Engineer: The target is a polymerase beta nucleotidyltransferase domain-containing protein from Bacillota, possibly just one domain of it, and the binder is a nanobody.

Target: MYGINEQVYIKLQEYFEYTSGIEQVILYGSRAKGTHFYSSDIDICVTYTGKNKFDVINTLEDIVGVYSIDIVFADKLNQNLKQQIDKYGITIYKNITLS

Starting design: EVQLQASGGGLVQAGGSLRLSCAASGRGISRRGIAWFRQAPGKEREFVTAIDMRTGITSYTDSVKGRFTISRDNAKNTVYLEMNSLKPEDTAVYYCATAYFAYGEVQLFDEDDYYWGQGTQVTVSS

Here is the predicted structure of the unmutated complex.
């Protein structure tokens, strides 16, 4: 999926699903545009309502292993990144609140 | 799982120099930046400087540029803050914290997003 190894992508999805406070993850950058190489960064924007962003960062870096990952948080986006994400971003995870 | 320990604070006369250290340990620290923040009496904690432990890229707030220098020792997972030409307005409790660099730029988060070290007092007398 998006040039990401299938087992890595599954682990990412499991982490998003089982981590309280991760509400949405949007893929952007070359992998979202389809212009990536194997060595391209994984670029994600995370909507996170939890307390420790560094725990999220550390865990994501552990999951992706050999991939380089760039993480931005939706509450701290600059305008240029916001525009790119609005134009080319692909929602790869969204927490659906169920009763 | 991340621990940071700041040291090296003290009392110094204006124009003087001081060197702070921050030793870090734990998950992902070699891939992380380390930042210094400070909090003067009656003010909010403010960013001072950071260095990316992976790349060596640095960032400085404007008020300390040319006076403060951050450096790293990757073998010890330690950063140093050399403070020169100190002014009374540099008086604060200095904290080290985790830092994150994306696209070569330090990302500033809210206080409860960081791992923090204990503060070390720096007092600059006139």
């Amino acid at each position: 999926m998006y040039g990401i190894n299938e087992q890595v992508y599954i682990k990412l999805q499991e982490y998003f699903e089982y981590t309280s406070g991760i509400e949405q993850v949007i893929l952007y950058g070359s992998r979202a545009k389809g212009t990536h190489f194997y060595s391209s960064d994984i670029d994600i924007c995370v909507t996170y309502t939890g307390k420790n962003k560094f725990d999220v960062i550390n865990t994501l870096e552990d999951i992706v292993g050999v991939y380089s990952i760039d993480i931005v948080f939706a509450d701290k986006l600059n305008q240029n990144l916001k525009q790119q994400i609005d134009k080319y971003g692909i929602t790869i995870y969204k927490n659906i609140t169920l009763s | 799982e991340v621990q940071l320990q700041a040291s090296g604070g003290g009392l110094v006369q204006a124009g003087g120099s001081l060197r702070l250290s921050c030793a870090a340990s734990g998950r992902g620290i070699s891939r992380r930046g380390i930042a210094w923040f400070r909090q003067a009496p009656g003010k909010e904690r403010e960013f001072v400087t950071a260095i990316d432990m992976r790349t060596g890229i640095t960032s400085y707030t404007d008020s300390v540029k040319g006076r403060f220098t951050i450096s790293r020792d990757n073998a010890k997972n330690t950063v140093y803050l050399e403070m020169n030409s100190l002014k009374p307005e540099d008086t604060a409790v200095y904290y080290c914290a985790t830092a994150y660099f994306a696209y070569g730029e330090v990302q500033l988060f809210d206080e409860d997003d960081y791992y923090w070290g204990q503060g070390t007092q720096v007092t600059v007398s006139s």

How does it sit?

Analyst: All structures and outcomes here are computed, not measured, and numbering is sequential along each chain. The binder's CDR1 arginines R27, R31 and R32 face the target's acidic D55, E61 and D62. In CDR3, T98, Y100, F109, Y114 and Y115 gather around the target's F54, while D110 and D113 pair with its K76 and K53. Each step modifies the template, the best design so far.

Engineer: How does binding shift, if at all, with Y103R in CDR3?

Analyst: Predicted binding shifts upward. Tyrosine hydrogen-bonds to the target's Y28 and D43 and lies against D70 and L81. Arginine trades those contacts for a salt bridge with D70, suggesting that a positive charge suits this acidic spot. The variant becomes the template.

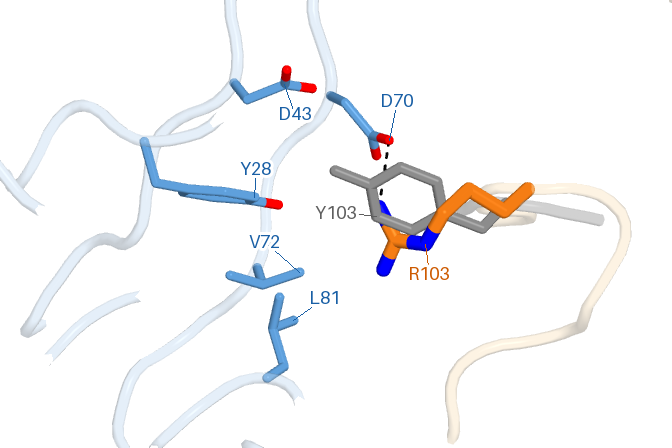
Y103R near the target's Y28, D43, D70 and L81, with the old side chain gray, the new one orange and target residues blue. These views use one predicted model apiece and draw its polar contacts as dashes; the text goes by what most predictions agree on, which may be fewer bonds.

Engineer: Y115F in CDR3: good or bad for binding?

Analyst: Bad; predicted affinity drops. Phenylalanine still rests on the target's N52 and F54, but lacks the hydroxyl that bonds to D55 in the template, which probably explains the loss. Y115 stays.

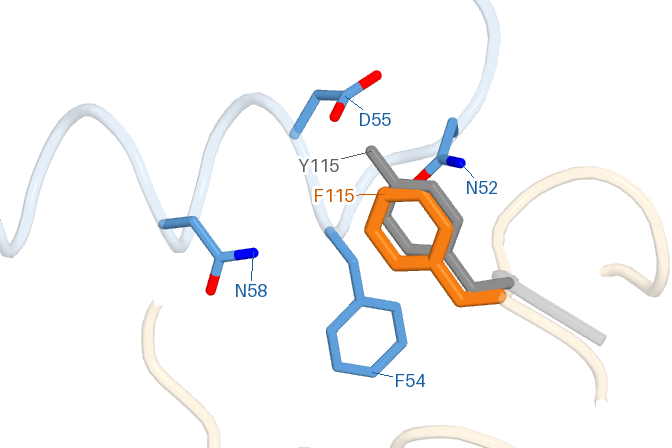
Y115F beside the target's N52, F54 and D55.

Engineer: Assume the CDR3 substitution F109W. Is binding predicted to drop?

Analyst: No, it is predicted to stay about level. Tryptophan keeps the packing against the target's K53, F54, I57 and F73 and also reaches K76. Losses elsewhere, including the binder's R103 salt bridge, may offset that. The template keeps F109.

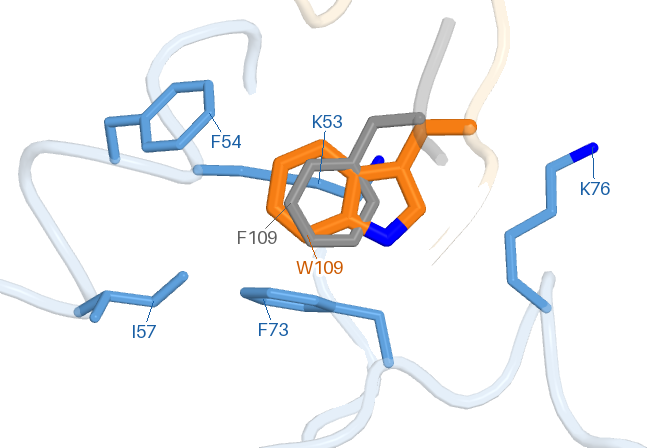
F109W among the target's K53, F54, I57, F73 and K76.

Engineer: After T55S in CDR2, does binding go down?

Analyst: No, modelled binding holds about steady. Neither side chain has lasting contact with the target, so the missing methyl seems unimportant. The template is unchanged.

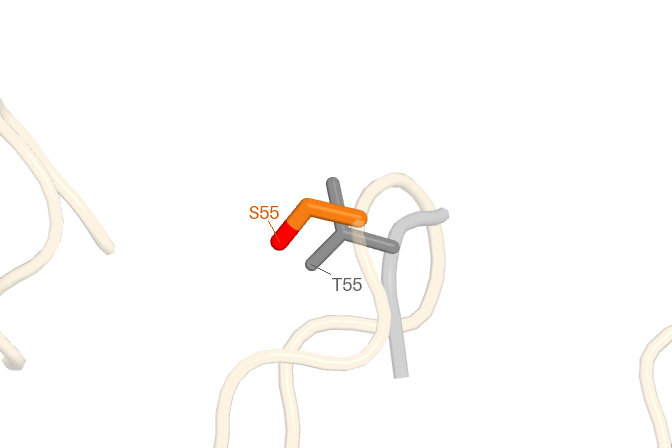
T55S, with no target residue close enough to draw.

Engineer: Following G28R in CDR1 and V106I and D110E in CDR3, how does the binder compare with the template?

Analyst: It is predicted to bind worse. Position 28 only grazes the target's N58 either way, 106 stays clear, and E110 preserves the K76 salt bridge. The binder's R27 loses its hold on N58 and T59, a possible cause that cannot be traced to one substitution. None is kept.

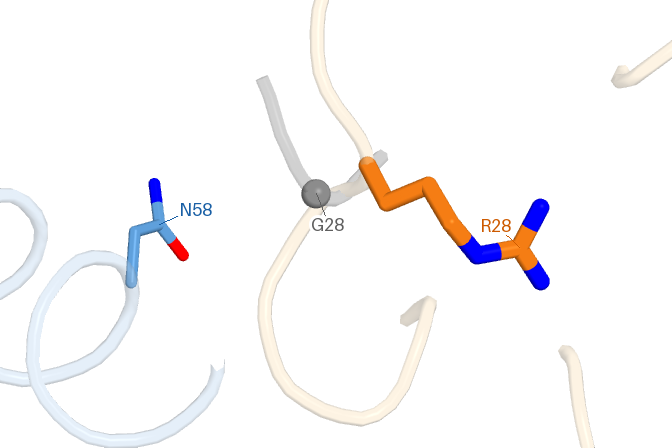
G28R near the target's N58.

Engineer: What shift comes with R27K, D113M and Y114F?

Analyst: A large predicted drop, so all are discarded. In the template, R27 engages the target's N58, T59 and D62, D113 pairs with K53, and Y114 leans on F54. No replacement makes a steady contact, even lysine with its retained charge, though their individual costs are unknown.

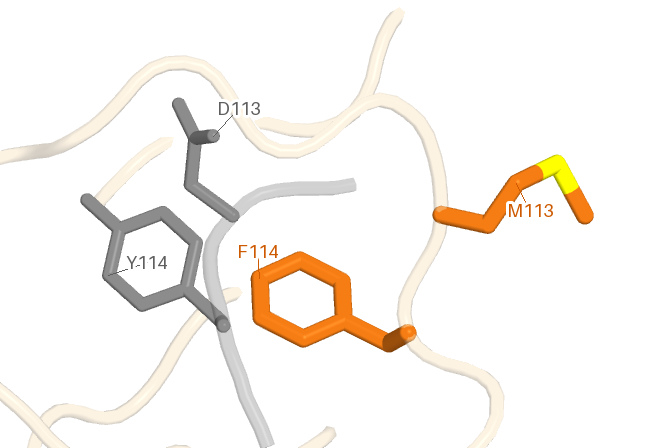
D113M and Y114F, with the old binder overlaid on the new pose and no target residue close enough to draw.

Engineer: Do R103D, D110E and Y114D help or hurt?

Analyst: They hurt badly in the prediction, and the template stands. The binder's salt bridges to D70 and K76 disappear, as does position 114's contact with F54. Aspartate at 103 may be repelled by the target's D70, but it is not tested alone.

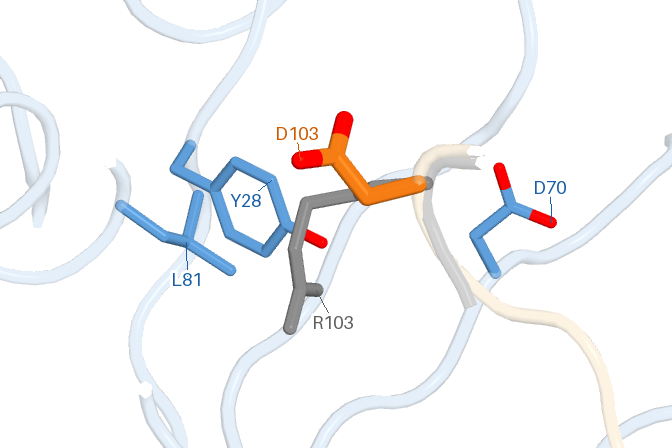
R103D near the target's Y28, D70 and L81, with the old binder overlaid on the new pose.

Engineer: Suppose CDR3 takes A102Y. Should binding fall?

Analyst: No, it is expected to stay about the same. Alanine hardly reaches the target's D70, whereas tyrosine hydrogen-bonds to Y28 and packs against D70, V72 and L81. The added contacts bring no clear benefit, and A102 remains.

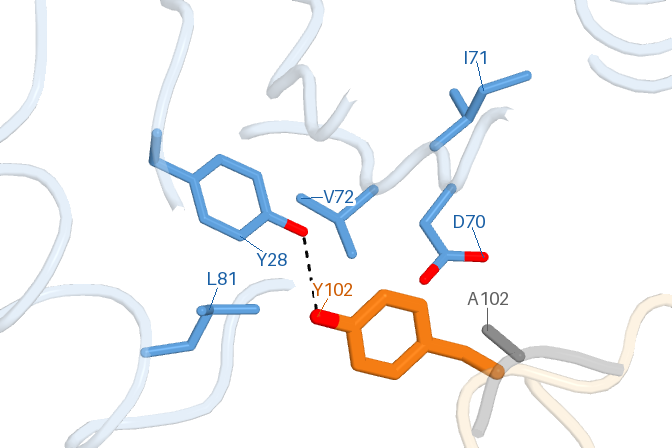
A102Y beside the target's Y28, D70, V72 and L81.

Engineer: Does binding go down after L108F, Y114R and Y115L?

Analyst: Yes, predicted binding falls sharply. Position 108 merely brushes the target's K76 either way. R114 leaves F54 for N52 and D55, while L115 keeps F54 but loses N52 and D55. The new polar contacts may not compensate for removing both tyrosines and loosening the binder's R27. Nothing carries forward.

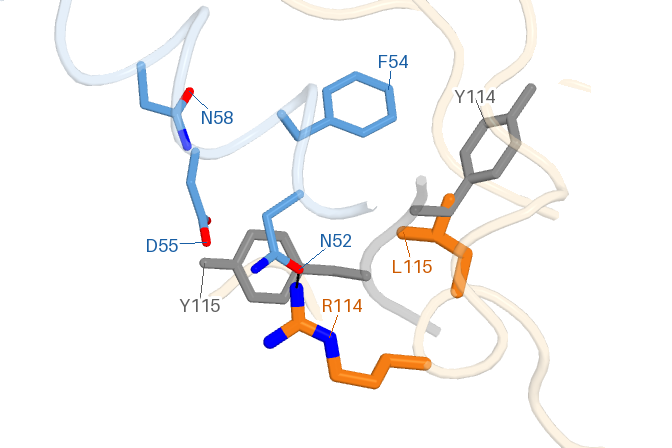
Y114R and Y115L around the target's N52, F54 and D55.

Engineer: How does a binder with A99N, F109Y and Y115Q compare?

Analyst: Its predicted binding is far worse, so the set is dropped. All three original residues lie by the target's F54, A99 only marginally. More polar groups may suit that greasy surface poorly, but the variant's placement is too uncertain to read contacts from.

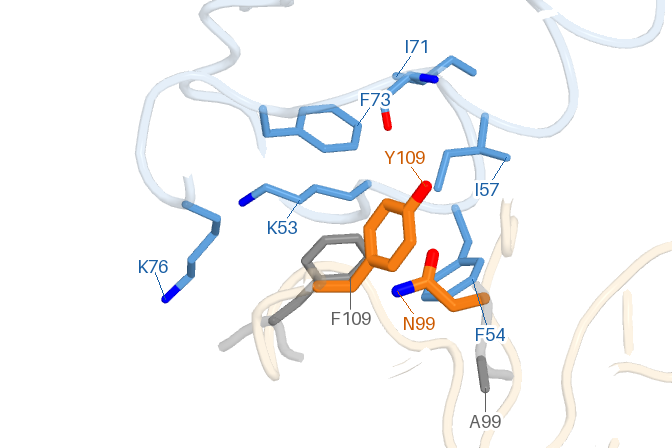
F109Y and A99N, overlaid on the earlier pose, near the target's F54, I57, I71 and F73.

Engineer: Which way does binding move with Y100W, F109L and Y114Q?

Analyst: Downward, by prediction. W100 gains the target's F73 but loses F54 and tyrosine's hydrogen bond to the I71 backbone. The smaller L109 gives up K53 and F73, and Q114 scarcely meets F54. Any of these could contribute, and the template holds.

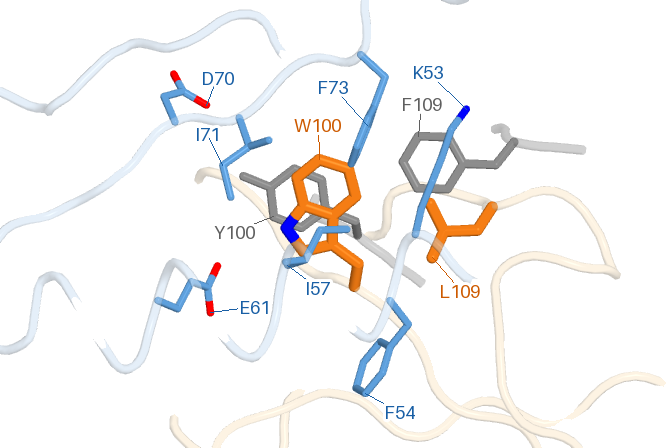
Y100W and F109L near the target's F54, I57, I71 and F73.

Engineer: Y114S alone: good or bad?

Analyst: Very bad for predicted affinity. Serine still touches the target's F54, so the contacts explain little. The tyrosine may cover more surface or support the CDR3 loop, and it stays.

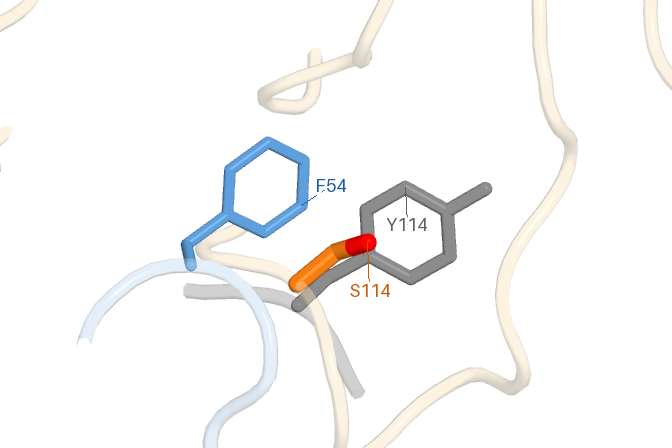
Y114S next to the target's F54.

Engineer: Assume S30E in CDR1, with Y100H and F109W. Is a drop predicted?

Analyst: No, binding is predicted to rise, and this becomes the template. Position 30 has no stable target contact before or after. H100 leaves the target's F54 but keeps I57 and the I71 backbone bond, and W109 adds K76. The binder's R103 swaps its D70 salt bridge for a backbone hydrogen bond and packs on L81. F109W alone is neutral, so the gain presumably needs at least one of the others.

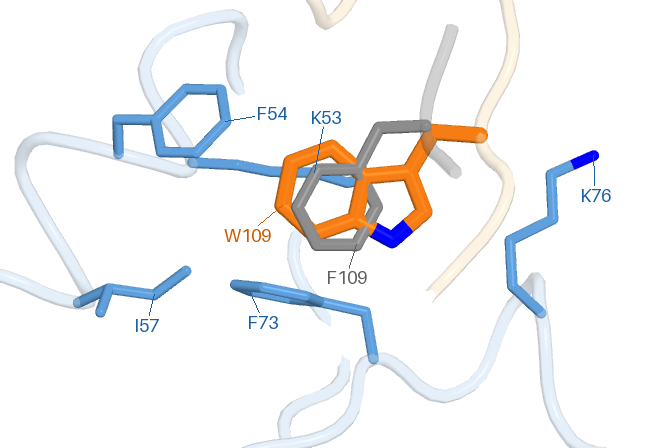
F109W against the target's K53, F54, I57, F73 and K76.

Engineer: After R27Y, R32N and A102K, does binding go down?

Analyst: Yes, steeply in the prediction, and all are rejected. The arginines that pair with the target's D62 and E61 are gone, and a long lysine replaces alanine beside D70 and V72. Lost charge pairing is plausible, but no reliable pose emerges to support it.

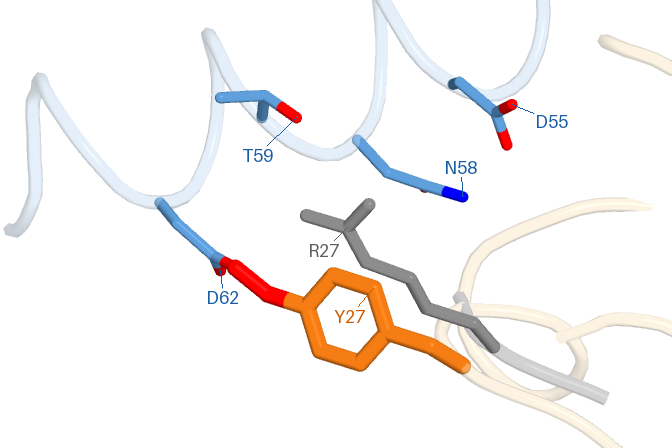
R27Y near the target's D55, N58, T59 and D62.

Engineer: How do R31G, R32Q and D112L fare against the template?

Analyst: Modelled binding is far worse. G31 loses the salt bridges to the target's E61 and D62, and Q32 keeps F54 and N58 but cannot pair charges with E61. Position 112 gives up only a faint touch on K51. The arginines are the likelier loss, though not isolated, and the template stays.

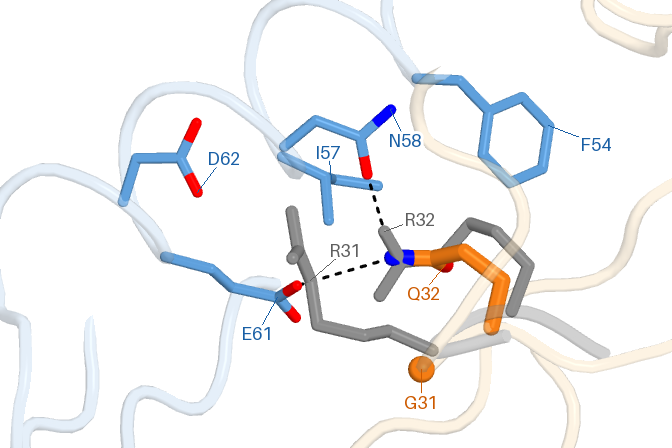
R31G and R32Q facing the target's F54, N58, E61 and D62.

Engineer: How does W109Y shift binding?

Analyst: Predicted binding shifts downward. Tyrosine keeps the target's K53, F54, F73 and K76 but misses I57, and the binder's H100 loses its I71 backbone bond. Its hydroxyl may fit this hydrophobic patch poorly. W109 is retained.

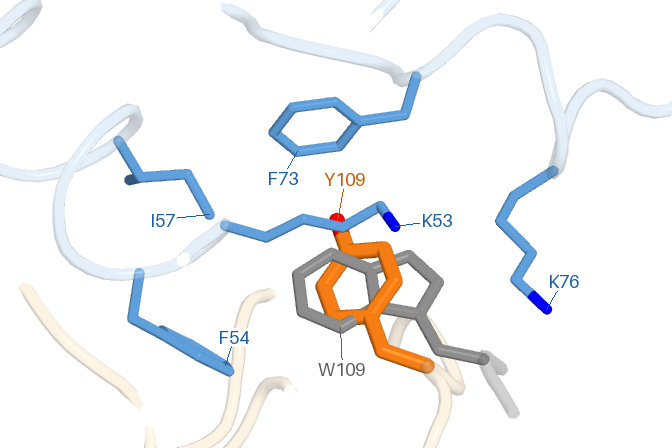
W109Y among the target's K53, F54, I57, F73 and K76.

Engineer: And A102Y on this template: help or harm?

Analyst: Major harm to predicted binding, so A102 stays. Tyrosine again reaches the target's Y28, D70, V72 and L81, but now the neighboring R103 loses D70 and L81. The two may compete in this arrangement, which would explain why a previously neutral substitution becomes costly.

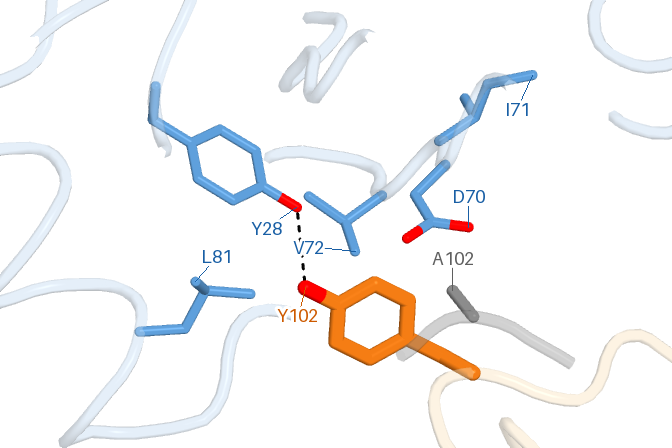
A102Y near the target's Y28, D70, V72 and L81.

Engineer: Which design is best overall?

Analyst: The one carrying S30E, Y100H, Y103R and F109W. It is predicted to bind far better than the start, with moderate confidence in the interface.

Final design: EVQLQASGGGLVQAGGSLRLSCAASGRGIERRGIAWFRQAPGKEREFVTAIDMRTGITSYTDSVKGRFTISRDNAKNTVYLEMNSLKPEDTAVYYCATAHFARGEVQLWDEDDYYWGQGTQVTVSS

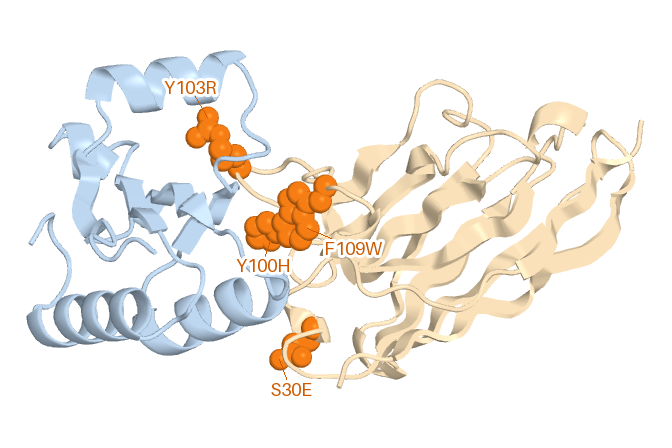
The final complex, with the target pale blue, the binder pale orange and side chains that differ from the start as orange spheres.

Engineer: What does this target want from a binder?

Analyst: The predictions favor a hydrophobic center flanked by matched charges. Around the target's F54, I57 and F73, they favor tryptophan or phenylalanine at binder position 109, histidine or tyrosine at 100 bonding to the I71 backbone, and tyrosines at 114 and 115, although Y114 has no steady contact in the final design. Arginine suits 103, by the target's D70. Mostly on evidence from combined substitutions, they also favor R27, R31 and R32 facing E61 and D62, with D110 and D113 opposite K76 and K53.

They disfavor stripping the CDR1 arginines, shrinking 114, removing the hydroxyl at 115, and placing tyrosine at 109 or, in the final design, at 102. Extra contacts alone do not guarantee better predicted binding.